# Reshaping a nanobody against a response regulator receiver

The target is a bacterial response regulator receiver protein, a type of module used in two-component signalling. The binder is a nanobody (VHH), numbered sequentially along its chain rather than by an antibody scheme.

Target sequence: MPKFPLKRVMYIEDEPDIRSIVQIALEKIGGLTVTTCGSGRETIGLALDFNPDLILLDVMMPDMDGFAVLQAIRSLPQLVNVPVVFVTAKTQSHEIDQYKEEGISDIITKPFDPVALPKIINDIWEKIYE

Starting nanobody: QVQLQESGGGLVQAGGSLRLSCAASGRTFSIISAGWFRQAPGTEREFVAAIIWSGGTTYYADSVKGRFTISIDKAKNTVYLQMNSLKPEDTAVYYCAAFATAGRRARALYWGQGTQVTVSS

Here is the predicted structure of the unmutated complex.
């Protein structure tokens, strides 16, 4: 795909206060168009409507495994090429290698500063298209 | 390779119904998902509906939810789109698409030729 500026970001996170804080930070500080989703089961339908450039996915959601969400994303032609970045507390090298073998683009470790997140994801975006 | 042939398009009055069919042939065992897209003149091709081949999970664009139903008949390798309560804004060329494996780690998207749907007011 040709390189273009990051614009449309989808963030999946089950905790509503975290969703709100992150959405505000990405919109107001990052200047991005953002949608958020609190449910793993609802992610795919919302992504098809939103058409994101990048998906940030909390791996540990109570209703659906983040890897199952990733598998569904990779099963649809509209979404198969959308970069997916996992948000996780797990940072050991073999876990990171396993995640990348599953076809994710990068990892963001918890805890993170929501104010810094727009720069973090822009840096990831630039690396994906290098 | 997967080949797709649409049928069932035509002219219908607003509020009417049509059923589109899409017969798949070739390496149909390789299909992961199938779906329908549409394109009106002067617009980009837009997603309408999709179905996961193995599990039958369906997805719809907001503009068609509750009016359109996608389904498959695996024995016939055919994808259907039942379109009810049609509106003039549904007027478009409708394309069937199949997303399939195309070798080790490769995937490909195959398209039909399209079928015209015209909804008159």
């Amino acid at each position: 795909m040709p390189k273009f500026p990051l614009k449309r970001v989808m963030y999946i996170e089950d905790e509503p206060d975290i969703r709100s804080i992150v959405q505000i930070a990405l919109e107001k500080i990052g200047g991005l168009t953002v949608t958020t989703c609190g449910s793993g089961r609802e992610t795919i339908g919302l992504a098809l409507d939103f058409n994101p450039d990048l998906i940030l996915l909390d791996v540990m959601m109570p209703d659906m495994d983040g890897f199952a969400v990733l598998q569904a994303i990779r099963s649809l032609p509209q979404l198969v090429n959308v970069p997916v970045v996992f948000v996780t507390a797990k940072t050991q090298s073999h876990e990171i290698d396993q995640y990348k073998e599953e076809g994710i683009s990068d990892i963001i470790t918890k805890p993170f500063d929501p104010v810094a997140l727009p720069k973090i994801i822009n840096d990831i975006w630039e690396k994906i298209y290098e | 390779q997967v080949q797709l042939q649409e049928s069932g398009g035509g002219l219908v009055q607003a509020g009417g119904s049509l059923r589109l069919s899409c017969a798949a042939s070739g390496r149909t065992f390789s299909i992961i998902s199938a779906g329908w897209f549409r394109q009106a003149p002067g617009t980009e091709r837009e997603f309408v509906a999709a179905i996961i081949w193995s599990g039958g999970t369906t997805y719809y664009a907001d503009s068609v939810k509750g009016r359109f139903t996608i389904s498959i008949d695996k024995a016939k390798n055919t994808v259907y789109l039942q379109m009810n309560s049609l509106k003039p804004e549904d007027t478009a060329v409708y394309y069937c698409a199949a997303f399939a494996t195309a070798g080790r780690r490769a995937r490909a998207l195959y398209w039909g030729q399209g079928t015209q749907v015209t909804v008159s007011s």

The site considered here spans target helix residues I44, G45, L48, D49, Q71, R74, S75, Q98, E101 and E102, strand residue R8, and loop residues L76, P77, Q78 and V80.

All structures and binding effects below are computed, not measured in a laboratory. Each design is made from, and compared with, the current lead. At first that is the starting nanobody, which has no reliable bound pose.

## Design 1

With I32L/T101R/A102L, predicted affinity is lower. The changes rebranch a CDR1 side chain and add charge and bulk to CDR3, but the nanobody still finds no definite position, so contacts cannot explain the decline.

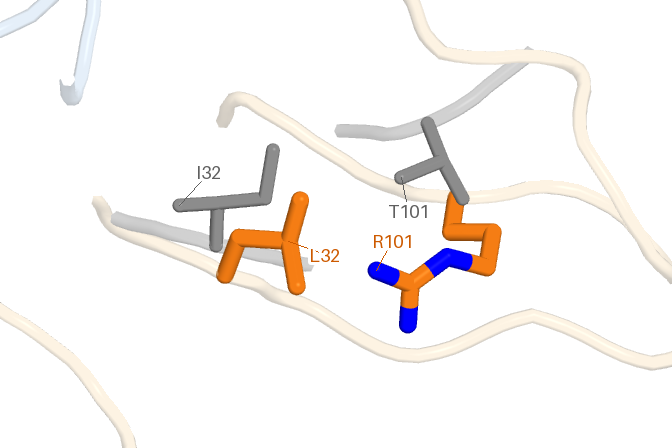
I32L and T101R, with no target residue near enough to draw; close-ups show old side chains in gray, new ones in orange and target residues in blue. These views use one predicted model apiece and draw its polar contacts as dashes; the text follows the consensus of the predictions, so the two can differ.

## Design 2

S33G/Y59L/L109K gives a poorer predicted binder. It removes a CDR1 hydroxyl and a CDR2 aromatic ring, and puts a charge in place of a CDR3 leucine. Placement remains uncertain, leaving the cause unknown.

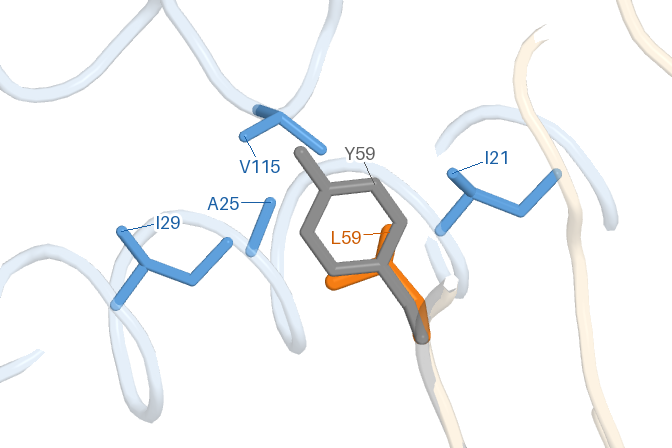
Y59L in an overlay, with target I21, A25, I29 and V115.

## Design 3

I32T/F99L/R107W underperforms in silico. CDR1 becomes more polar, while CDR3 loses one aromatic side chain and gains a larger one. There is again no dependable interface to interpret.

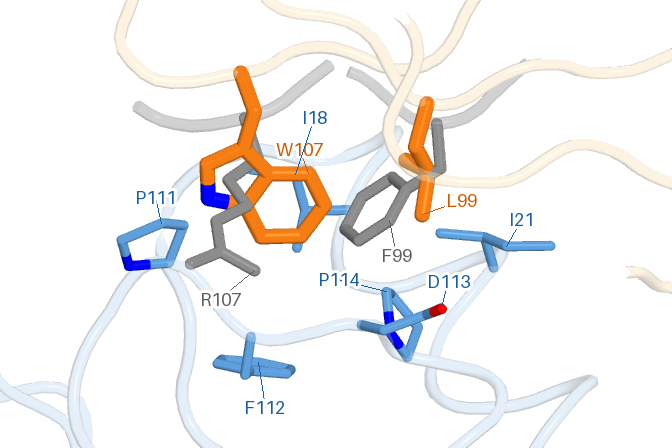
F99L and R107W in an overlay, with target I18, I21 and P111 to P114.

## Design 4

Predicted affinity decreases with R105Y/R107F. Exchanging two CDR3 arginines for aromatic rings removes positive charge and offers flat packing surfaces, but yields no settled pose.

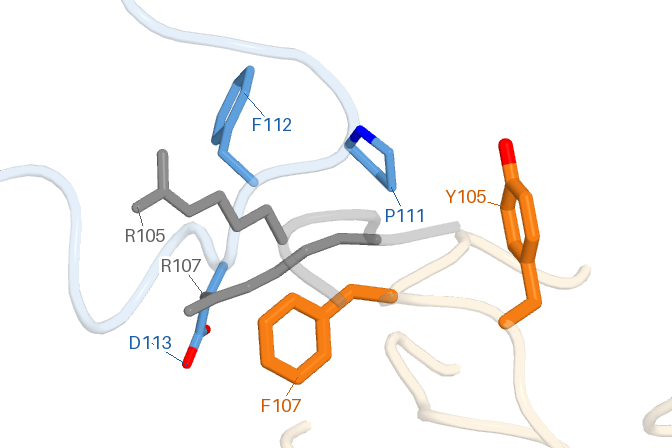
R105Y and R107F in an overlay, with target P111, F112 and D113.

## Design 5

F99A/R107F is predicted to destabilize the complex. In effect it moves a phenyl ring from one CDR3 position to another. The binding mode stays unresolved, and the starting nanobody remains the lead.

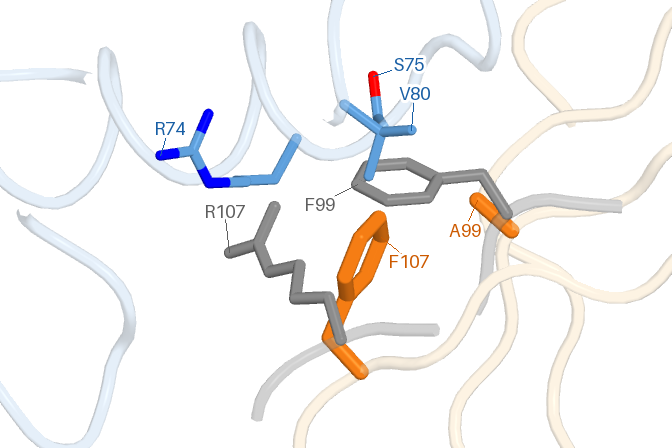
F99A and R107F in an overlay, with target R74, S75 and V80.

## Design 6

F99A/R105Y is predicted to stabilize the complex and becomes the current lead. A well-defined pose appears, in which CDR3's A99 rests on target P77 and Y105 lies against target E102.

Alanine may let the nanobody approach the protruding proline more closely than phenylalanine allows. Each change has already underperformed alongside R107F, and neither is tested alone, so the credit belongs to the pair.

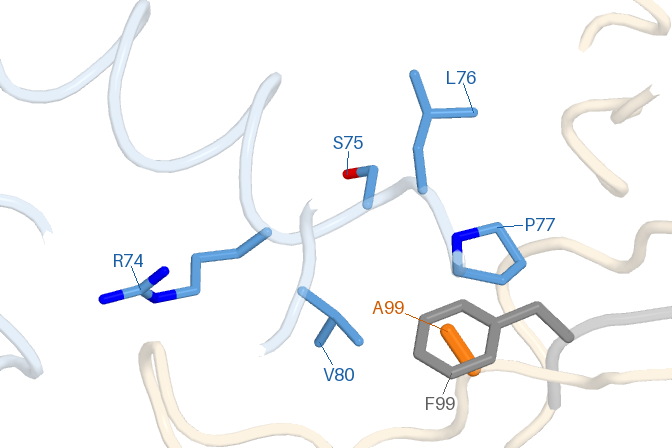
F99A, with target R74, S75, L76, P77 and V80.

## Design 7

For I32L/Y105R/R107Y, predicted affinity is much lower. In the lead, I32 touches target S75, Y105 meets target E102 and R107 lies on target V80. The variant has no reliable pose at all.

An arginine at 105 might seem a natural partner for glutamate, yet restoring it does not preserve the interface in this combination.

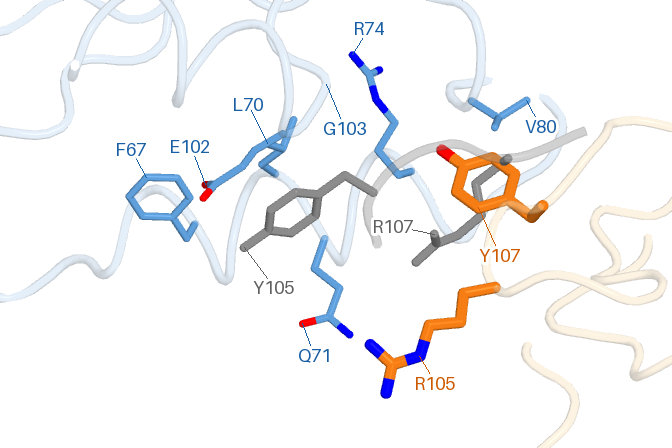
Y105R and R107Y on the earlier pose, with target residues including R74, V80 and E102.

## Design 8

A50L/L109A makes a better predicted binder, and both changes carry forward. In CDR2, A50 only grazes target L76, whereas L50 packs against both L76 and P77, plausibly filling a hydrophobic gap. In CDR3, the smaller A109 keeps target P77 but gives up V80.

The surroundings adjust too. A99 gains target L76, and R107 hydrogen-bonds to target S75 and the backbone of R74. Binder F37 loses target P77, while binder I52 and Y59 lose target L76.

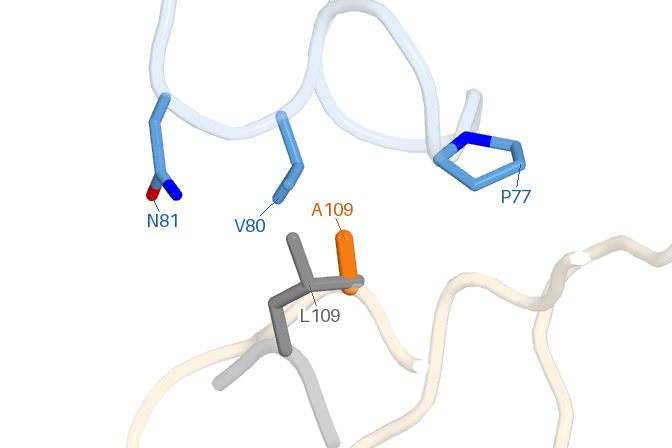
L109A, with target P77, V80 and N81.

## Design 9

L50A/G55D/R107Y sharply decreases predicted affinity, and the pose is lost. The changes remove the leucine that covers target L76 and P77, along with the arginine that hydrogen-bonds to target R74 and S75. Since binder G55 has no consistent contact, those two losses are the likelier causes.

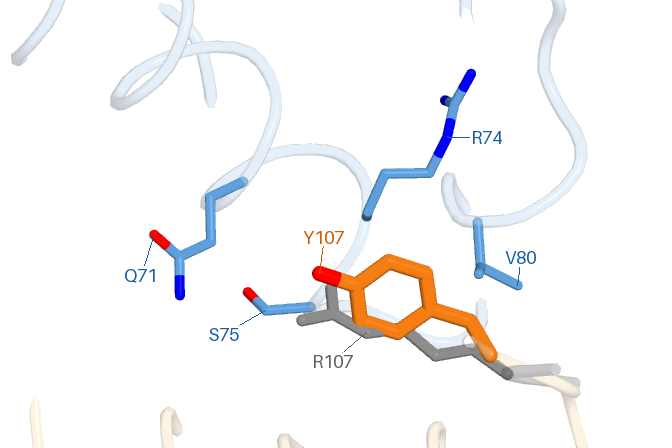
R107Y, with target Q71, R74, S75 and V80.

## Design 10

I32L/A34T/R107F outperforms the current lead in silico and replaces it. L32 touches target S75 as isoleucine did, and position 34 makes no lasting contact before or after. F107 gives up arginine's hydrogen bonds and its contact with target V80, but still packs on target R74. Meanwhile A99 gains target S75, and Y105 both packs against and hydrogen-bonds to target E102.

A phenyl ring can lie along an arginine side chain without bringing like charges together, which may help here. R107F also appears in the poorer designs 4 and 5, so any benefit probably depends on its surroundings.

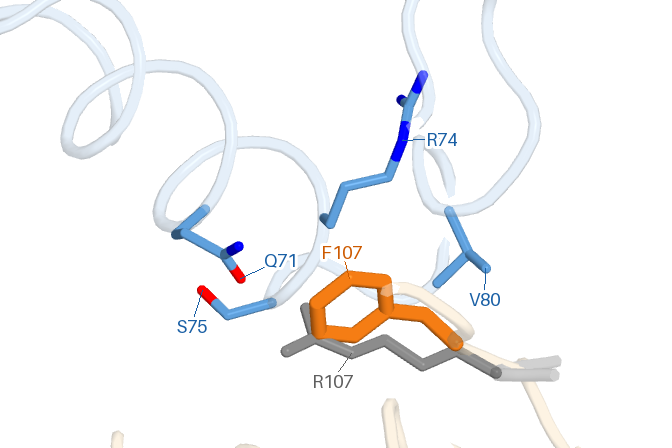
R107F, with target Q71, R74, S75 and V80.

## Design 11

F107L/A109D is predicted to destabilize the complex severely, and no clear pose survives. The ring against target R74 disappears, and a carboxylate replaces an alanine that by now contacts both target P77 and V80. Stripping water from a charge beside these nonpolar residues is probably costly, though either change could be responsible.

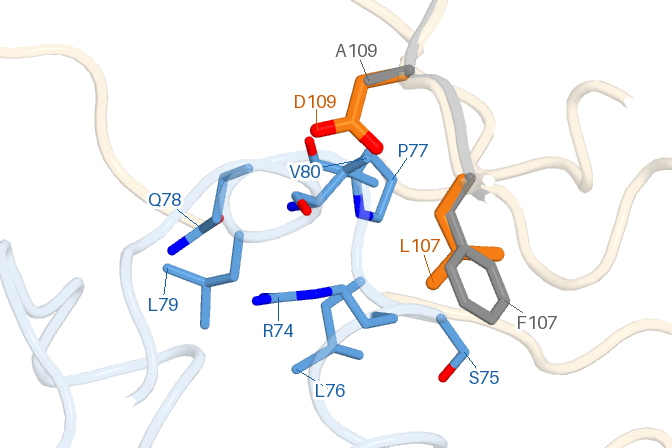
F107L and A109D on the earlier pose, with target R74 through V80.

## Design 12

G55D/A106H leaves predicted affinity essentially unchanged, so the lead stays. Neither position engages the target consistently, before or after, although binder L50 loses a contact with target L48. This tolerance supports the inference that G55D is not the main problem in design 9.

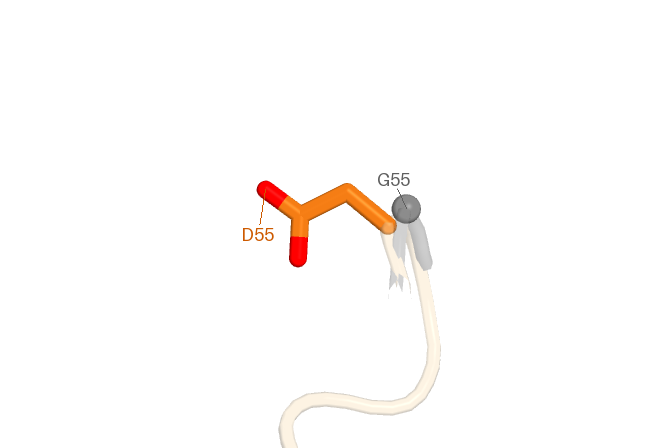
G55D, with no target residue close enough to show.

## Design 13

Predicted affinity increases with F29S/T101R/A102L, making this the current lead. Positions 29 and 102 form no persistent target contact in either version. T101 has none either, but the longer R101 reaches target Q71 and hydrogen-bonds to it.

That bond is the most visible explanation, although it is not isolated. Both CDR3 changes are also part of the poorer design 1, suggesting that they need an already seated nanobody to help.

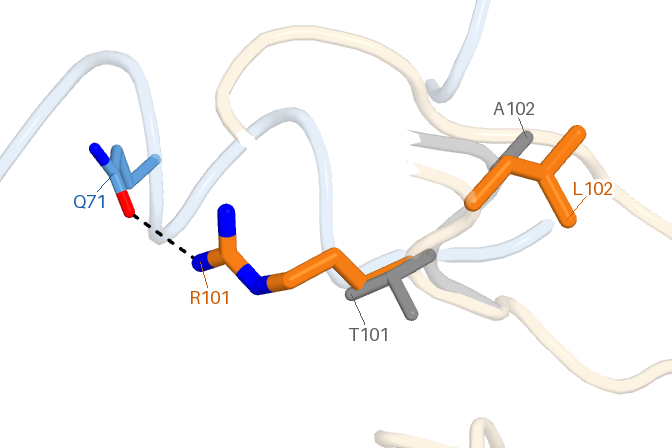
T101R and A102L, with target Q71.

## Design 14

S33G/A98T/F107D is a poorer predicted binder, with a shifted pose. S33's hydrogen bond to the backbone of target S75 gives way to one from the backbone of G33. T98 only brushes target S75 and P77, much as alanine brushed P77. D107 sits against target V80 rather than R74, forming no salt bridge.

Binder L32 loses target S75, and L50 exchanges target L48 and P77 for A72. New contacts from binder F37 to target L76 and binder F47 to target I44 apparently do not compensate.

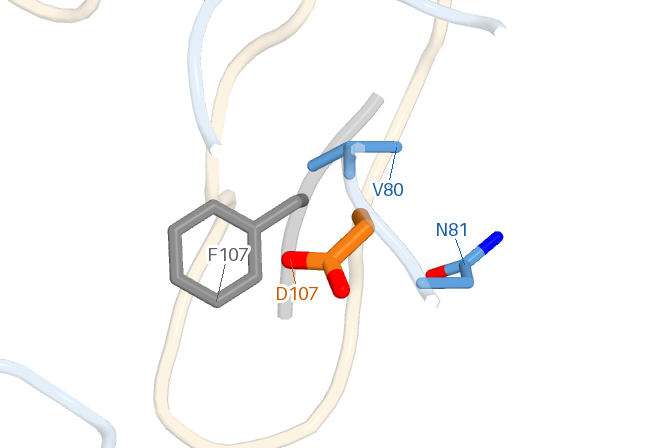
F107D in an overlay, with target V80 and N81.

## Design 15

With L32Y/S33F/F107L, predicted affinity is far lower and the nanobody has no dependable placement. Two rings replace the CDR1 residues that meet target S75, removing serine's hydroxyl and possibly crowding the surface. The ring against target R74 also goes. This is the second steep decline involving F107L, both times with other changes.

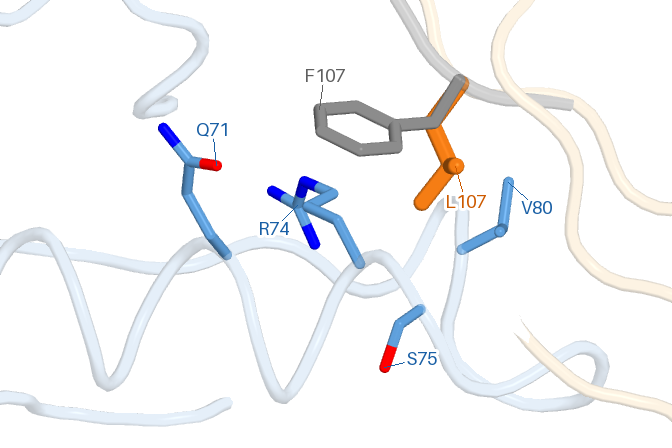
F107L on the earlier pose, with target Q71, R74, S75 and V80.

## Design 16

S33T/A97N/Y105G underperforms by a wide margin in silico, and the pose dissolves. Threonine keeps a hydroxyl but adds a branch beside target S75. Asparagine brings a larger, polar group to where A97 rests on target P77. Glycine removes the ring against target E102 and may loosen CDR3. Any of these could contribute.

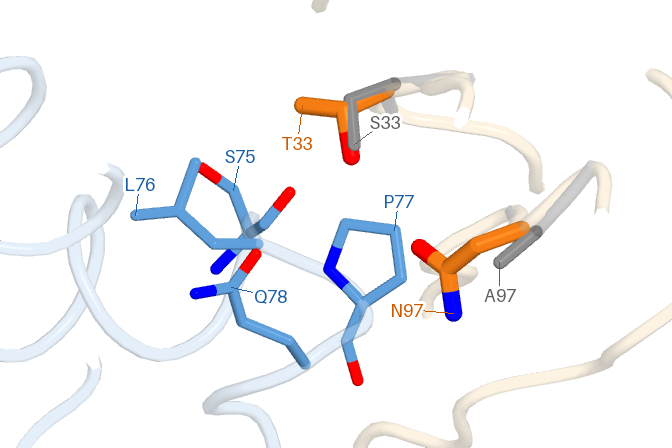
S33T and A97N on the earlier pose, with target S75, L76, P77 and Q78.

## Design 17

S33I/L50Y greatly decreases predicted affinity, leaving no credible pose. Isoleucine cannot make serine's side-chain hydrogen bond to the backbone of target S75. Tyrosine may be too large for the space leucine occupies between target L48, L76 and P77.

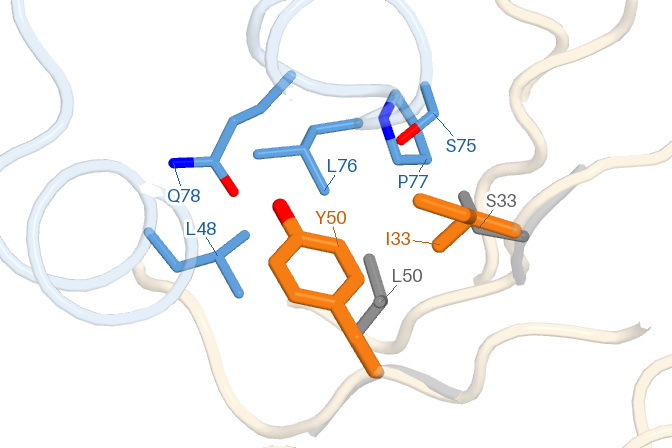
S33I and L50Y on the earlier pose, with target L48, S75, L76, P77 and Q78.

## The resulting nanobody

Design 13 is the best overall, a far better predicted binder than the start, with a confidently modelled interface. It carries F29S/I32L/A34T/A50L/F99A/T101R/A102L/R105Y/R107F/L109A.

Final sequence: QVQLQESGGGLVQAGGSLRLSCAASGRTSSILSTGWFRQAPGTEREFVALIIWSGGTTYYADSVKGRFTISIDKAKNTVYLQMNSLKPEDTAVYYCAAAARLGRYAFAAYWGQGTQVTVSS

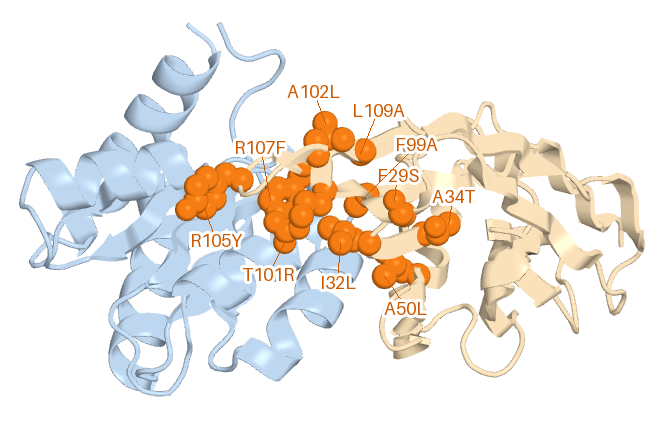
The final complex, with the target in pale blue, the binder in pale orange and changed side chains as orange spheres.

## What this target wants from a binder

The predictions favor a close, nonpolar fit around target L76, P77 and V80. Binder alanines at 97, 99 and 109 all meet the proline, while a medium-sized leucine at 50 bridges this loop and target L48.

Around that core, they favor a small hydroxyl-bearing S33 for the backbone of target S75, with L32 alongside. They also favor aromatic F107 against target R74, aromatic Y105 against target E102, and a long hydrogen-bond donor, R101, for target Q71.

Unchanged binder residues complete the modelled interface. Y59 covers target I44, G45 and L48, and framework F47 also meets target L48. Framework F37 touches target Q78, and framework E44 forms a salt bridge with target R8.

The predictions argue against enlarging binder position 33, placing tyrosine at 50, putting polar or charged groups at 97 or 109, and removing the rings at 105 or 107. Because every design combines changes, these preferences are inferences about side chains in this particular setting.